# Substitutions in an antibody Fv modelled against an Aphanomyces Roadblock/LAMTOR2 protein

The target was a Roadblock/LAMTOR2 domain-containing protein from Aphanomyces, possibly a single domain of it. The site was a largely helical surface of acidic and nonpolar residues, with adjoining loops and strand.

Target sequence: MIEADDMAWAMLVKDLKADQGHGPLCAGIVIYDPRGNVVYEEGWFREETSFEAKAAMFAVLADVVLARTHRIDLDGHVFHVVENVYGNLCAVGRRRKMGLISQRFPSGILVAVFRYPYSLQTAVPVVAKLGRRLRS

Starting Fv: VH: QVQLVQSGAEVKKPGSSVKVSCKASGYTFTDRLISWVRQAPGQGLEYLGYIVISVDFANYNDKFKGRVTITADKSTSTAYMELSSLRSEDTAVYYCARLESEGSGPSLDVWGQGTMVTVSS VL: DVVMTQSPLSLPVTLGQPASISCRSSQSLDDSSGNSFLYWFQQRPGQSPRRLIYKASNRDSGVPDRFSGSGSGTDFTLKISRVEAEDVGVYYCMQGRRTPFTFGQGTKLEIK

Computed backbone of the complex, before any changes:
């Protein structure tokens, strides 16, 4: 069983919203199940991205050939991949105004975005810690 | 004026395959998903799957056990649904439908006119 | 798969009278923000389905205001305040929360 209700996911991701000096760390969160259903979303993903864009992102992140992916496009918001190990990736948007981090786990994919002045250096350790927890 | 125009009716024998086309116009083809839905005579609607055209990825209803293939040709703005190993219970009207953009969520806002596929010996 | 159950399956109505169609899902269709991923379609005789209501209660453009949707969680209702002759057809609910998306069995609305 890999499904949790929205309350359970909200509790699991609370550290991604912790204030690290410039307000909540992550501006948006989306969690996919293995079929590509969005089982949880909040913030920027809910407000600024379409179903189509999230479906396209899942296809890219879930694909076994993901290592060839150099960019992720969410309704014109383009993120350039900095590091990618089978969907455990981090990426940065134009002028580093935003960053995107994904973590694969057995029952799904976690994706988080953050905004300037936060950076990958601050955000990756927090998001990856949750990713390791979801894989354990 | 967004339109989805489907190919014409087909009569097929059991065990064969059918490929239905769905030509889109009036919007940027790669900006939306195309879904396929069928309706047996006198029956309700049944969802087959969708394609994310921008990345050539299809999501299928497992009920069809790999008999359905959904594809798209960006150069002609045309989506296709192919159903193989046809049985008499596959007799239905097959619809393509566009999945809505953000705001309304995953909903079928524009439908094709339907393509009748009859499977008979 | 999420099972969608409509009632009634047949709905004879006198012109000018109200009509009400129920749709129940086997799982909640709500997200944490209270959005309900429930959609209503109308299929007139010999035509393709047409979207009427999205996200449980929002009327699509060009849909008469005599149509209204309500509900949340697992229980949803489509109401027609005053049935007109052009309303004859089959009405379907659909859930868009979990793939594969699924429809109710349909409710055939007829004029007595």
């Amino acid at each position: 069983m890999i499904e949790a209700d929205d309350m359970a996911w909200a509790m699991l991701v609370k550290d991604l919203k912790a204030d690290q000096g410039h307000g909540p760390l992550c501006a948006g969160i989306v969690i996919y199940d293995p079929r590509g259903n969005v089982v949880y979303e909040e913030g920027w993903f809910r407000e600024e991205t379409s179903f189509e864009a999230k479906a396209a992102m899942f296809a890219v992140l879930a694909d076994v050939v993901l290592a060839r992916t150099h960019r992720i496009d969410l309704d014109g918001h383009v993120f350039h991949v900095v590091e990618n190990v089978y969907g455990n990736l981090c990426a940065v948007g134009r002028r580093r105004k935003m960053g995107l981090i994904s973590q694969r786990f057995p029952s799904g994919i976690l994706v988080a975005v953050f905004r300037y002045p936060y950076s990958l250096q601050t955000a990756v350790p927090v998001v990856a810690k949750l990713g390791r927890r979801l894989r354990s | 004026q967004v339109q989805l125009v489907q190919s014409g009716a087909e009569v097929k024998k059991p065990g064969s395959s059918v490929k239905v086309s769905c030509k889109a116009s009036g919007y940027t083809f790669t900006d939306r998903l195309i879904s396929w839905v069928r309706q047996a005579p006198g029956q309700g609607l049944e969802y087959l799957g969708y394609i994310v055209i921008s990345v050539d990825f299809a999501n299928y209803n497992d009920k069809f056990k790999g008999r359905v293939t959904i594809t798209a040709d960006k150069s002609t703005s045309t989506a296709y649904m192919e159903l193989s190993s046809l049985r008499s219970e596959d007799t239905a009207v097959y619809y393509c439908a566009r999945l809505e953009s953000e705001g309304s969520g995953p909903s079928l806002d524009v439908w094709g006119q339907g393509t009748m596929v009859t499977v008979s010996s | 798969d999420v099972v969608m159950t409509q009632s009634p399956l047949s709905l004879p109505v006198t012109l000018g009278q109200p009509a009400s169609i129920s749709c129940r899902s086997s799982q909640s269709l709500d997200d944490s923000s209270g959005n309900s991923f429930l959609y209503w379609f109308q299929q007139r005789p010999g035509q393709s389905p047409r979207r009427l209501i999205y996200k449980a209660s929002n009327r699509d453009s060009g849909v008469p205001d005599r149509f209204s949707g309500s509900g949340s969680g697992t229980d949803f209702t489509l109401k027609i305040s005053r049935v007109e002759a052009e309303d004859v057809g089959v009405y379907y609910c659909m859930q868009g929360r979990r793939t594969p998306f699924t429809f109710g069995q349909g409710t055939k609305l007829e004029i007595k």

Structures and outcomes alike were computed rather than measured, so every effect on binding should be read as a prediction. Binder residues carry the prefix H: (heavy chain) or L: (light chain), and target residues have none. Numbering is sequential along each chain.

In the starting model, the heavy-chain loops covered the helical residues Phe51, Glu52, Ala55, Ala56 and Ala59, while the light chain reached Asp6, Asn37, Val38 and Arg46. Each variant was compared with its parent, the best design up to that point.

## 1. H:P106W

H:P106W greatly reduced predicted binding. In the parent, H:Pro106 of CDR-H3 rested against Phe51, whereas the variant could not be placed reliably on the target. The large indole probably did not fit beside the phenyl ring. The starting design remained the parent.

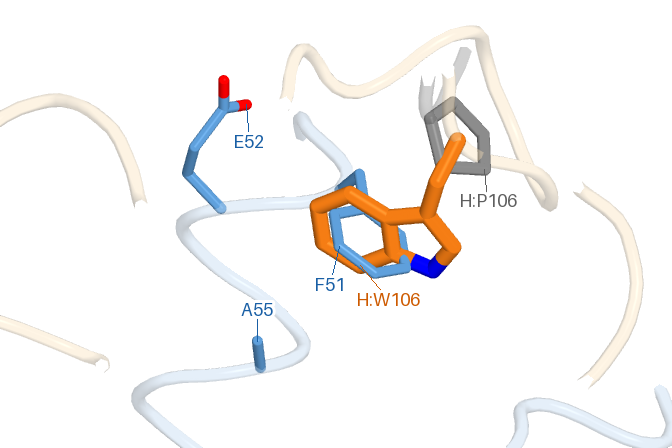
H:P106W overlaid on the parent's pose, with the old side chain in gray, the new one in orange and target residues Phe51, Glu52 and Ala55 in blue. Only one of the repeated predictions is pictured each time, with dashes for its possible hydrogen bonds; the text follows the consensus of the predictions, so the two can differ.

## 2. H:G103K and H:P106A

With H:G103K and H:P106A together in CDR-H3, predicted affinity increased sharply. H:Gly103 had made no consistent contact, but H:Lys103 lay against Glu47 and Glu48 and hydrogen-bonded to the Glu47 backbone. H:Ala106 still touched Phe51.

The pose also shifted, bringing H:Tyr50 onto Phe51 and Ala55, and H:Val55 onto Ala59. L:Ser32 lost its contacts with Asp6, and L:Asp31 no longer sat near the similarly charged Glu41. Broader packing and less repulsion may explain the gain, which could not be assigned to either substitution alone. Both were carried forward.

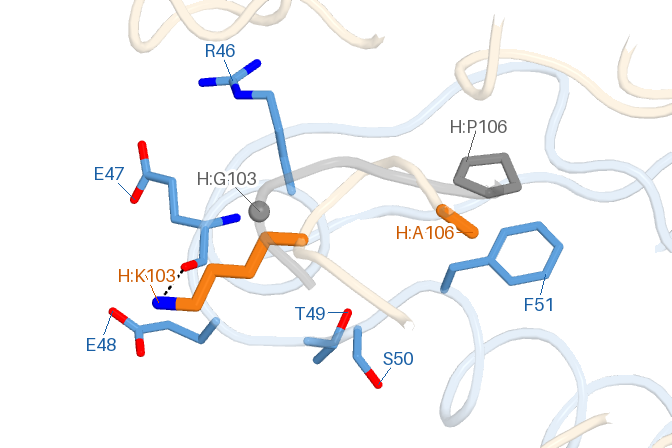
H:G103K and H:P106A with the target segment from Arg46 to Phe51.

## 3. H:D31H and L:F101V

The variant combining H:D31H and L:F101V was far inferior by the score. H:Asp31 in CDR-H1 had only grazed Glu52, while L:Phe101 in CDR-L3 had packed against Phe51. No dependable pose emerged for the variant. Losing the aromatic contact seemed the likelier cause, although the substitutions were not separated. Neither was kept.

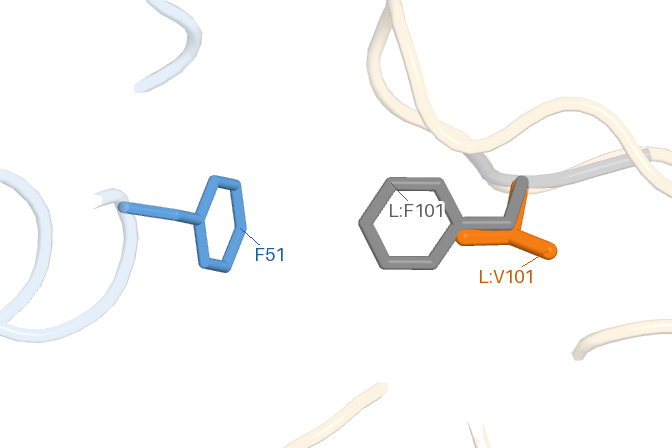
L:F101V beside Phe51, overlaid on the parent's pose.

## 4. H:N59T

Computed binding went down with H:N59T. In CDR-H2, H:Asn59 had hydrogen-bonded to Asn37 and to the backbone of Arg35. Threonine preserved the bond to Arg35 but lost Asn37, suggesting that its short hydroxyl side chain could not span this target loop as the amide did. Asparagine was retained.

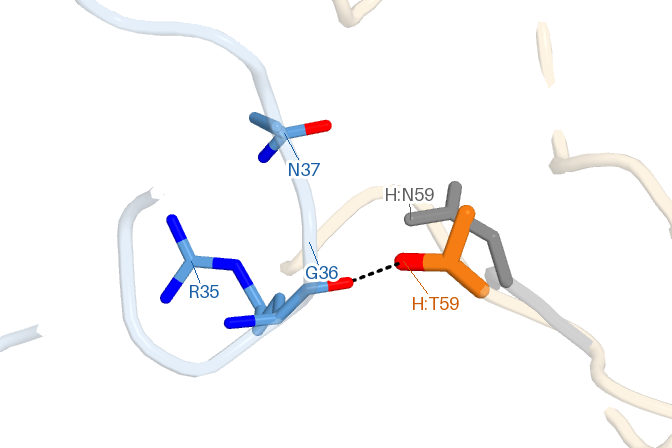
H:N59T with Arg35, Gly36 and Asn37.

## 5. H:D31L and H:L33R

Pairing H:D31L with H:L33R in CDR-H1 made the modelled interaction much weaker. H:Asp31 had been marginal to the interface, but H:Leu33 had sat against Phe51 and Glu52. The variant's placement was uncertain. Although arginine might pair with Glu52, its length and charge probably suited Phe51 poorly; an effect of H:D31L could not be excluded. Both were dropped.

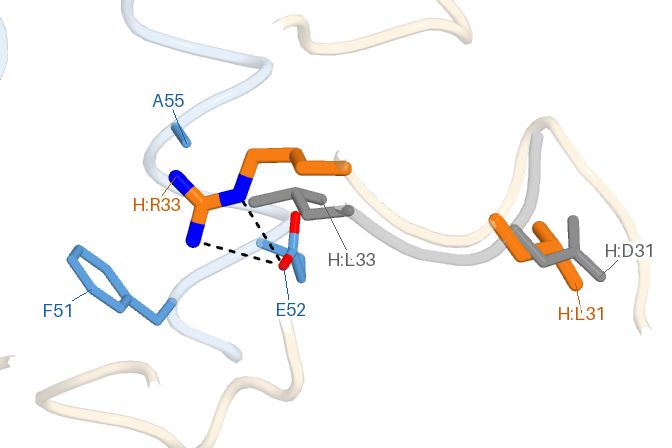
H:L33R and H:D31L with Phe51, Glu52 and Ala55.

## 6. H:L33Y

H:L33Y caused a large decrease in predicted affinity. The packing of leucine against Phe51 and Glu52 gave way to a complex with no well-defined arrangement. Tyrosine is uncharged, so the result pointed to a limit on size or shape at this position. The parent was unchanged.

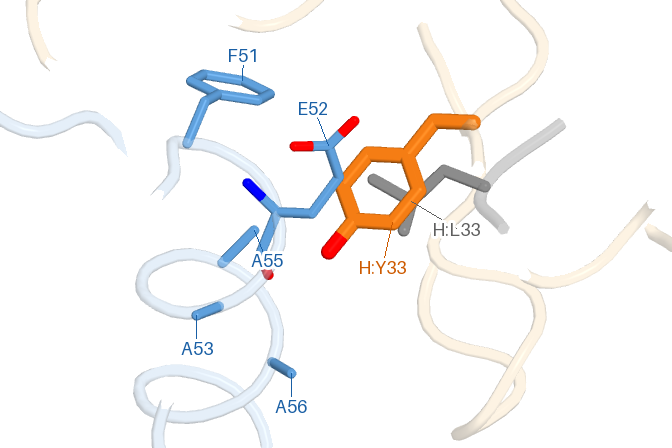
H:L33Y with Phe51, Glu52, Ala53, Ala55 and Ala56.

## 7. H:L33W

With H:L33W, computed binding went down steeply. Again no trustworthy pose replaced the leucine contacts with Phe51 and Glu52. Arginine, tyrosine and tryptophan differ in chemistry but are all larger than leucine, making crowding against the helix a plausible shared explanation. H:Leu33 stayed.

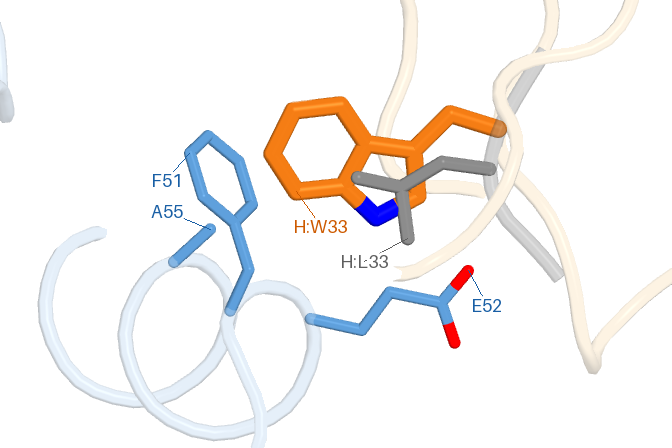
H:L33W with Phe51, Glu52 and Ala55.

## 8. H:Y50R

H:Y50R was far inferior to the parent by the score. H:Tyr50 of CDR-H2 had covered Phe51 and Ala55, and the arginine variant could not be positioned with confidence. A flexible, charged side chain was presumably a poor replacement for a ring on this nonpolar patch. The substitution was discarded.

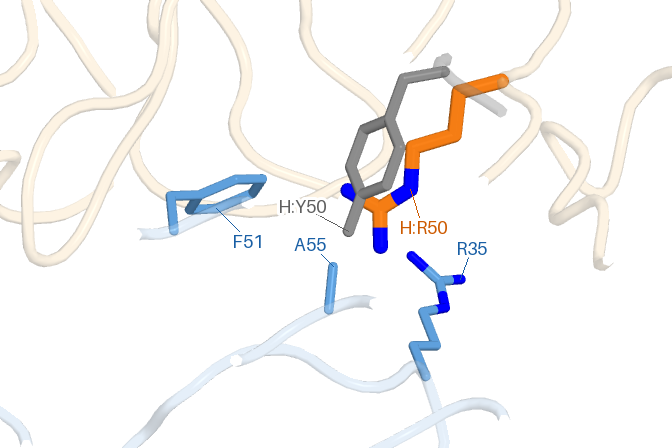
H:Y50R with Arg35, Phe51 and Ala55.

## 9. H:V55Q

Predicted binding was improved by H:V55Q. Like valine, glutamine at this CDR-H2 position lay against Ala56 and Ala59, and elsewhere H:Leu99 gained contact with Glu52. Glutamine's methylenes may have maintained the packing while its amide faced solvent, but the unchanged local contacts did not explain the gain. This variant became the parent.

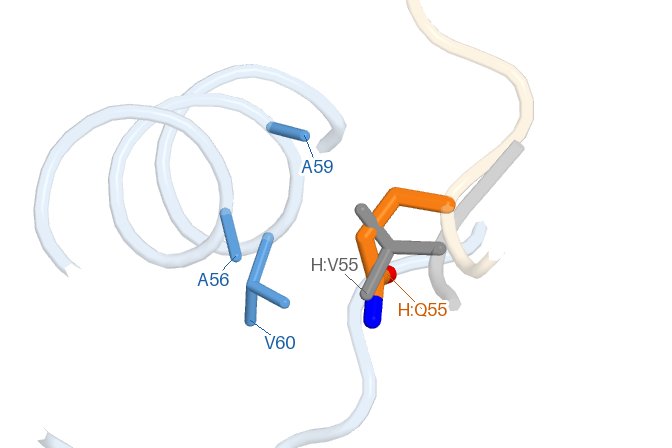
H:V55Q with Ala56, Ala59 and Val60.

## 10. H:K103Q

H:K103Q left predicted binding essentially unchanged. In this parent, H:Lys103 contacted Glu48 and Thr49 and formed a salt bridge with Glu48. Glutamine instead made a main-chain hydrogen bond with the Phe51 backbone, while H:Glu102 lost its equivalent bond. The positive charge therefore appeared dispensable, even beside acidic residues. With no clear gain, lysine was kept.

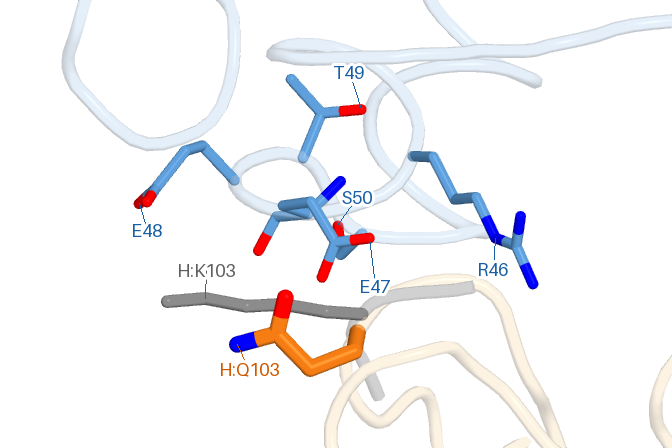
H:K103Q with the target segment from Arg46 to Ser50.

## 11. H:K103P

The modelled interaction became weaker with H:K103P. Lysine's packing and salt bridge were replaced by glancing contact with Arg46, Glu47, Thr49 and Ser50, and H:Leu99 lost contact with Glu52. Because neutral glutamine had been tolerated, proline's rigidity or missing backbone NH was a likelier cause than the lost charge. Proline was not adopted.

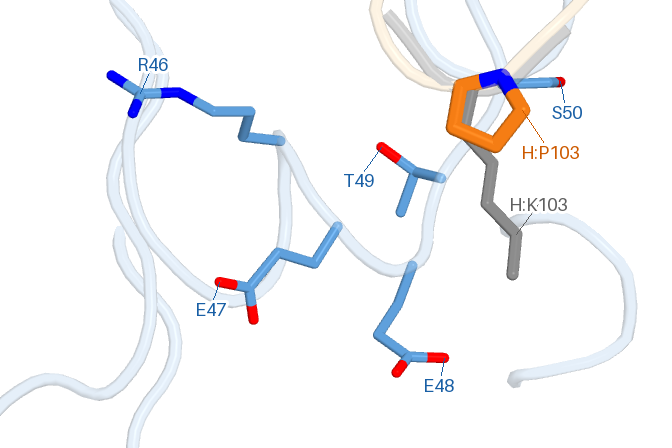
H:K103P with Arg46, Glu47, Glu48, Thr49 and Ser50.

## 12. H:Y50T and L:S32G

When H:Y50T was combined with L:S32G, predicted affinity decreased greatly. The parent had placed H:Tyr50 against Phe51 and Ala55, with L:Ser32 of CDR-L1 hydrogen-bonding to Glu47. The variant had no reliable binding geometry. As with H:Y50R, removal of the ring may have been responsible, but the glycine could also have contributed. Neither substitution was carried forward.

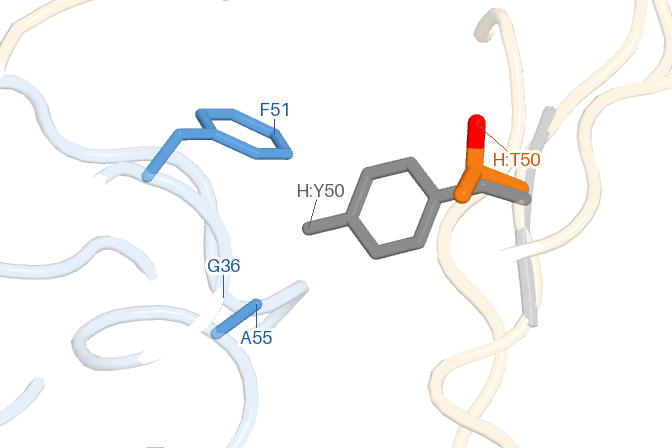
H:Y50T overlaid on the parent's pose, with Gly36, Phe51 and Ala55.

## 13. H:A106F

H:A106F strongly reduced predicted binding. Phenylalanine contacted Phe51 as alanine had, and L:Thr99 gained packing against Asn37. However, H:Ser101 lost its hydrogen bonds to the backbones of Phe51 and Glu52, along with its packing against Glu52. Together with H:P106W, this suggested that bulk here displaced CDR-H3 from the helix. Alanine remained.

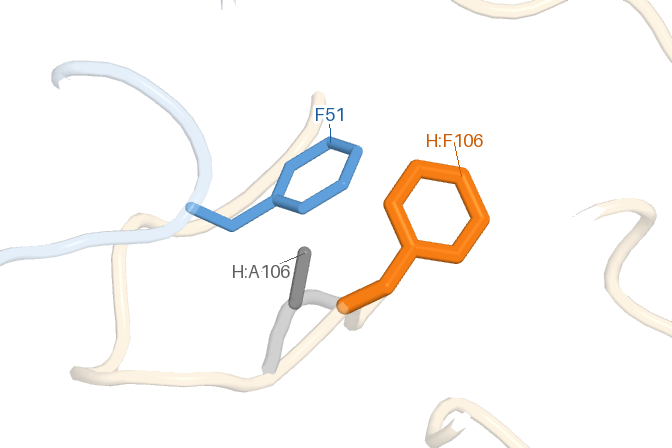
H:A106F beside Phe51.

## 14. L:D30W

Computed binding went up with L:D30W. L:Asp30 in CDR-L1 had only brushed Arg46, whereas L:Trp30 hydrogen-bonded to it through the binder's backbone. Since that bond did not involve the indole, the substitution may have acted by repositioning the loop, and the role of tryptophan itself was unclear. It was kept.

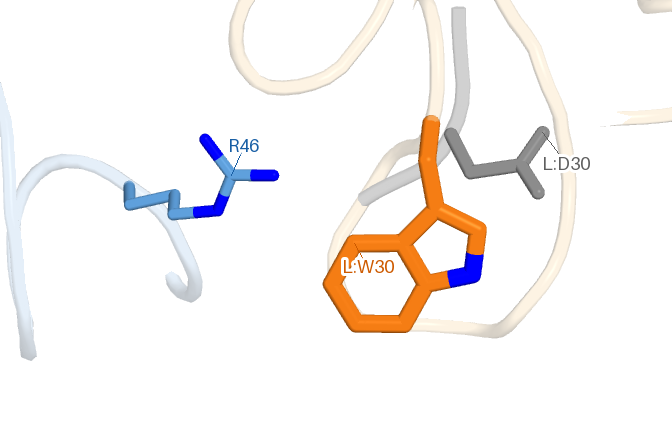
L:D30W beside Arg46.

## The best design and what the predictions favor

The best design carried H:V55Q, H:G103K, H:P106A and L:D30W. It was far superior to the start by the score, and its interface was modelled with confidence.

Final Fv: VH: QVQLVQSGAEVKKPGSSVKVSCKASGYTFTDRLISWVRQAPGQGLEYLGYIVISQDFANYNDKFKGRVTITADKSTSTAYMELSSLRSEDTAVYYCARLESEKSGASLDVWGQGTMVTVSS VL: DVVMTQSPLSLPVTLGQPASISCRSSQSLWDSSGNSFLYWFQQRPGQSPRRLIYKASNRDSGVPDRFSGSGSGTDFTLKISRVEAEDVGVYYCMQGRRTPFTFGQGTKLEIK

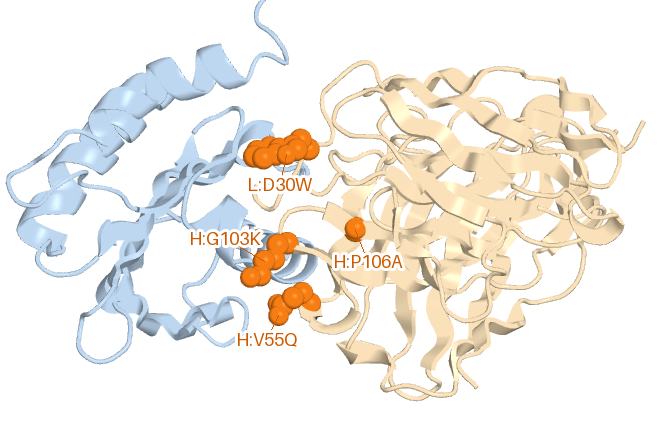
The final complex, with the target in pale blue, the binder in pale orange and side chains that differ from the start as orange spheres.

The predictions favor a closely fitted nonpolar surround for Phe51: leucine at H:33, a small residue such as alanine at H:106, and aromatic rings at H:50 and probably L:101, with H:Leu99 alongside. Further along the helix, H:Val52 and H:Phe57 cover the alanine-rich face, where glutamine is preferred to valine at H:55.

Around this core, the models favor polar contacts. These include the amide of H:Asn59 at Arg35 and Asn37, the hydroxyl of H:Ser101 at the helix backbone, and lysine or glutamine at H:103. Tryptophan is preferred to aspartate at L:30, near Arg46. Salt bridges from H:Asp62 to Arg35, L:Arg97 to Glu41 and L:Arg98 to Asp6 appeared in the final model but were not tested by substitution.

The predictions argue against enlarging H:33, placing bulky aromatics at H:106, removing the rings around Phe51, shortening H:59 to threonine, or introducing proline at H:103.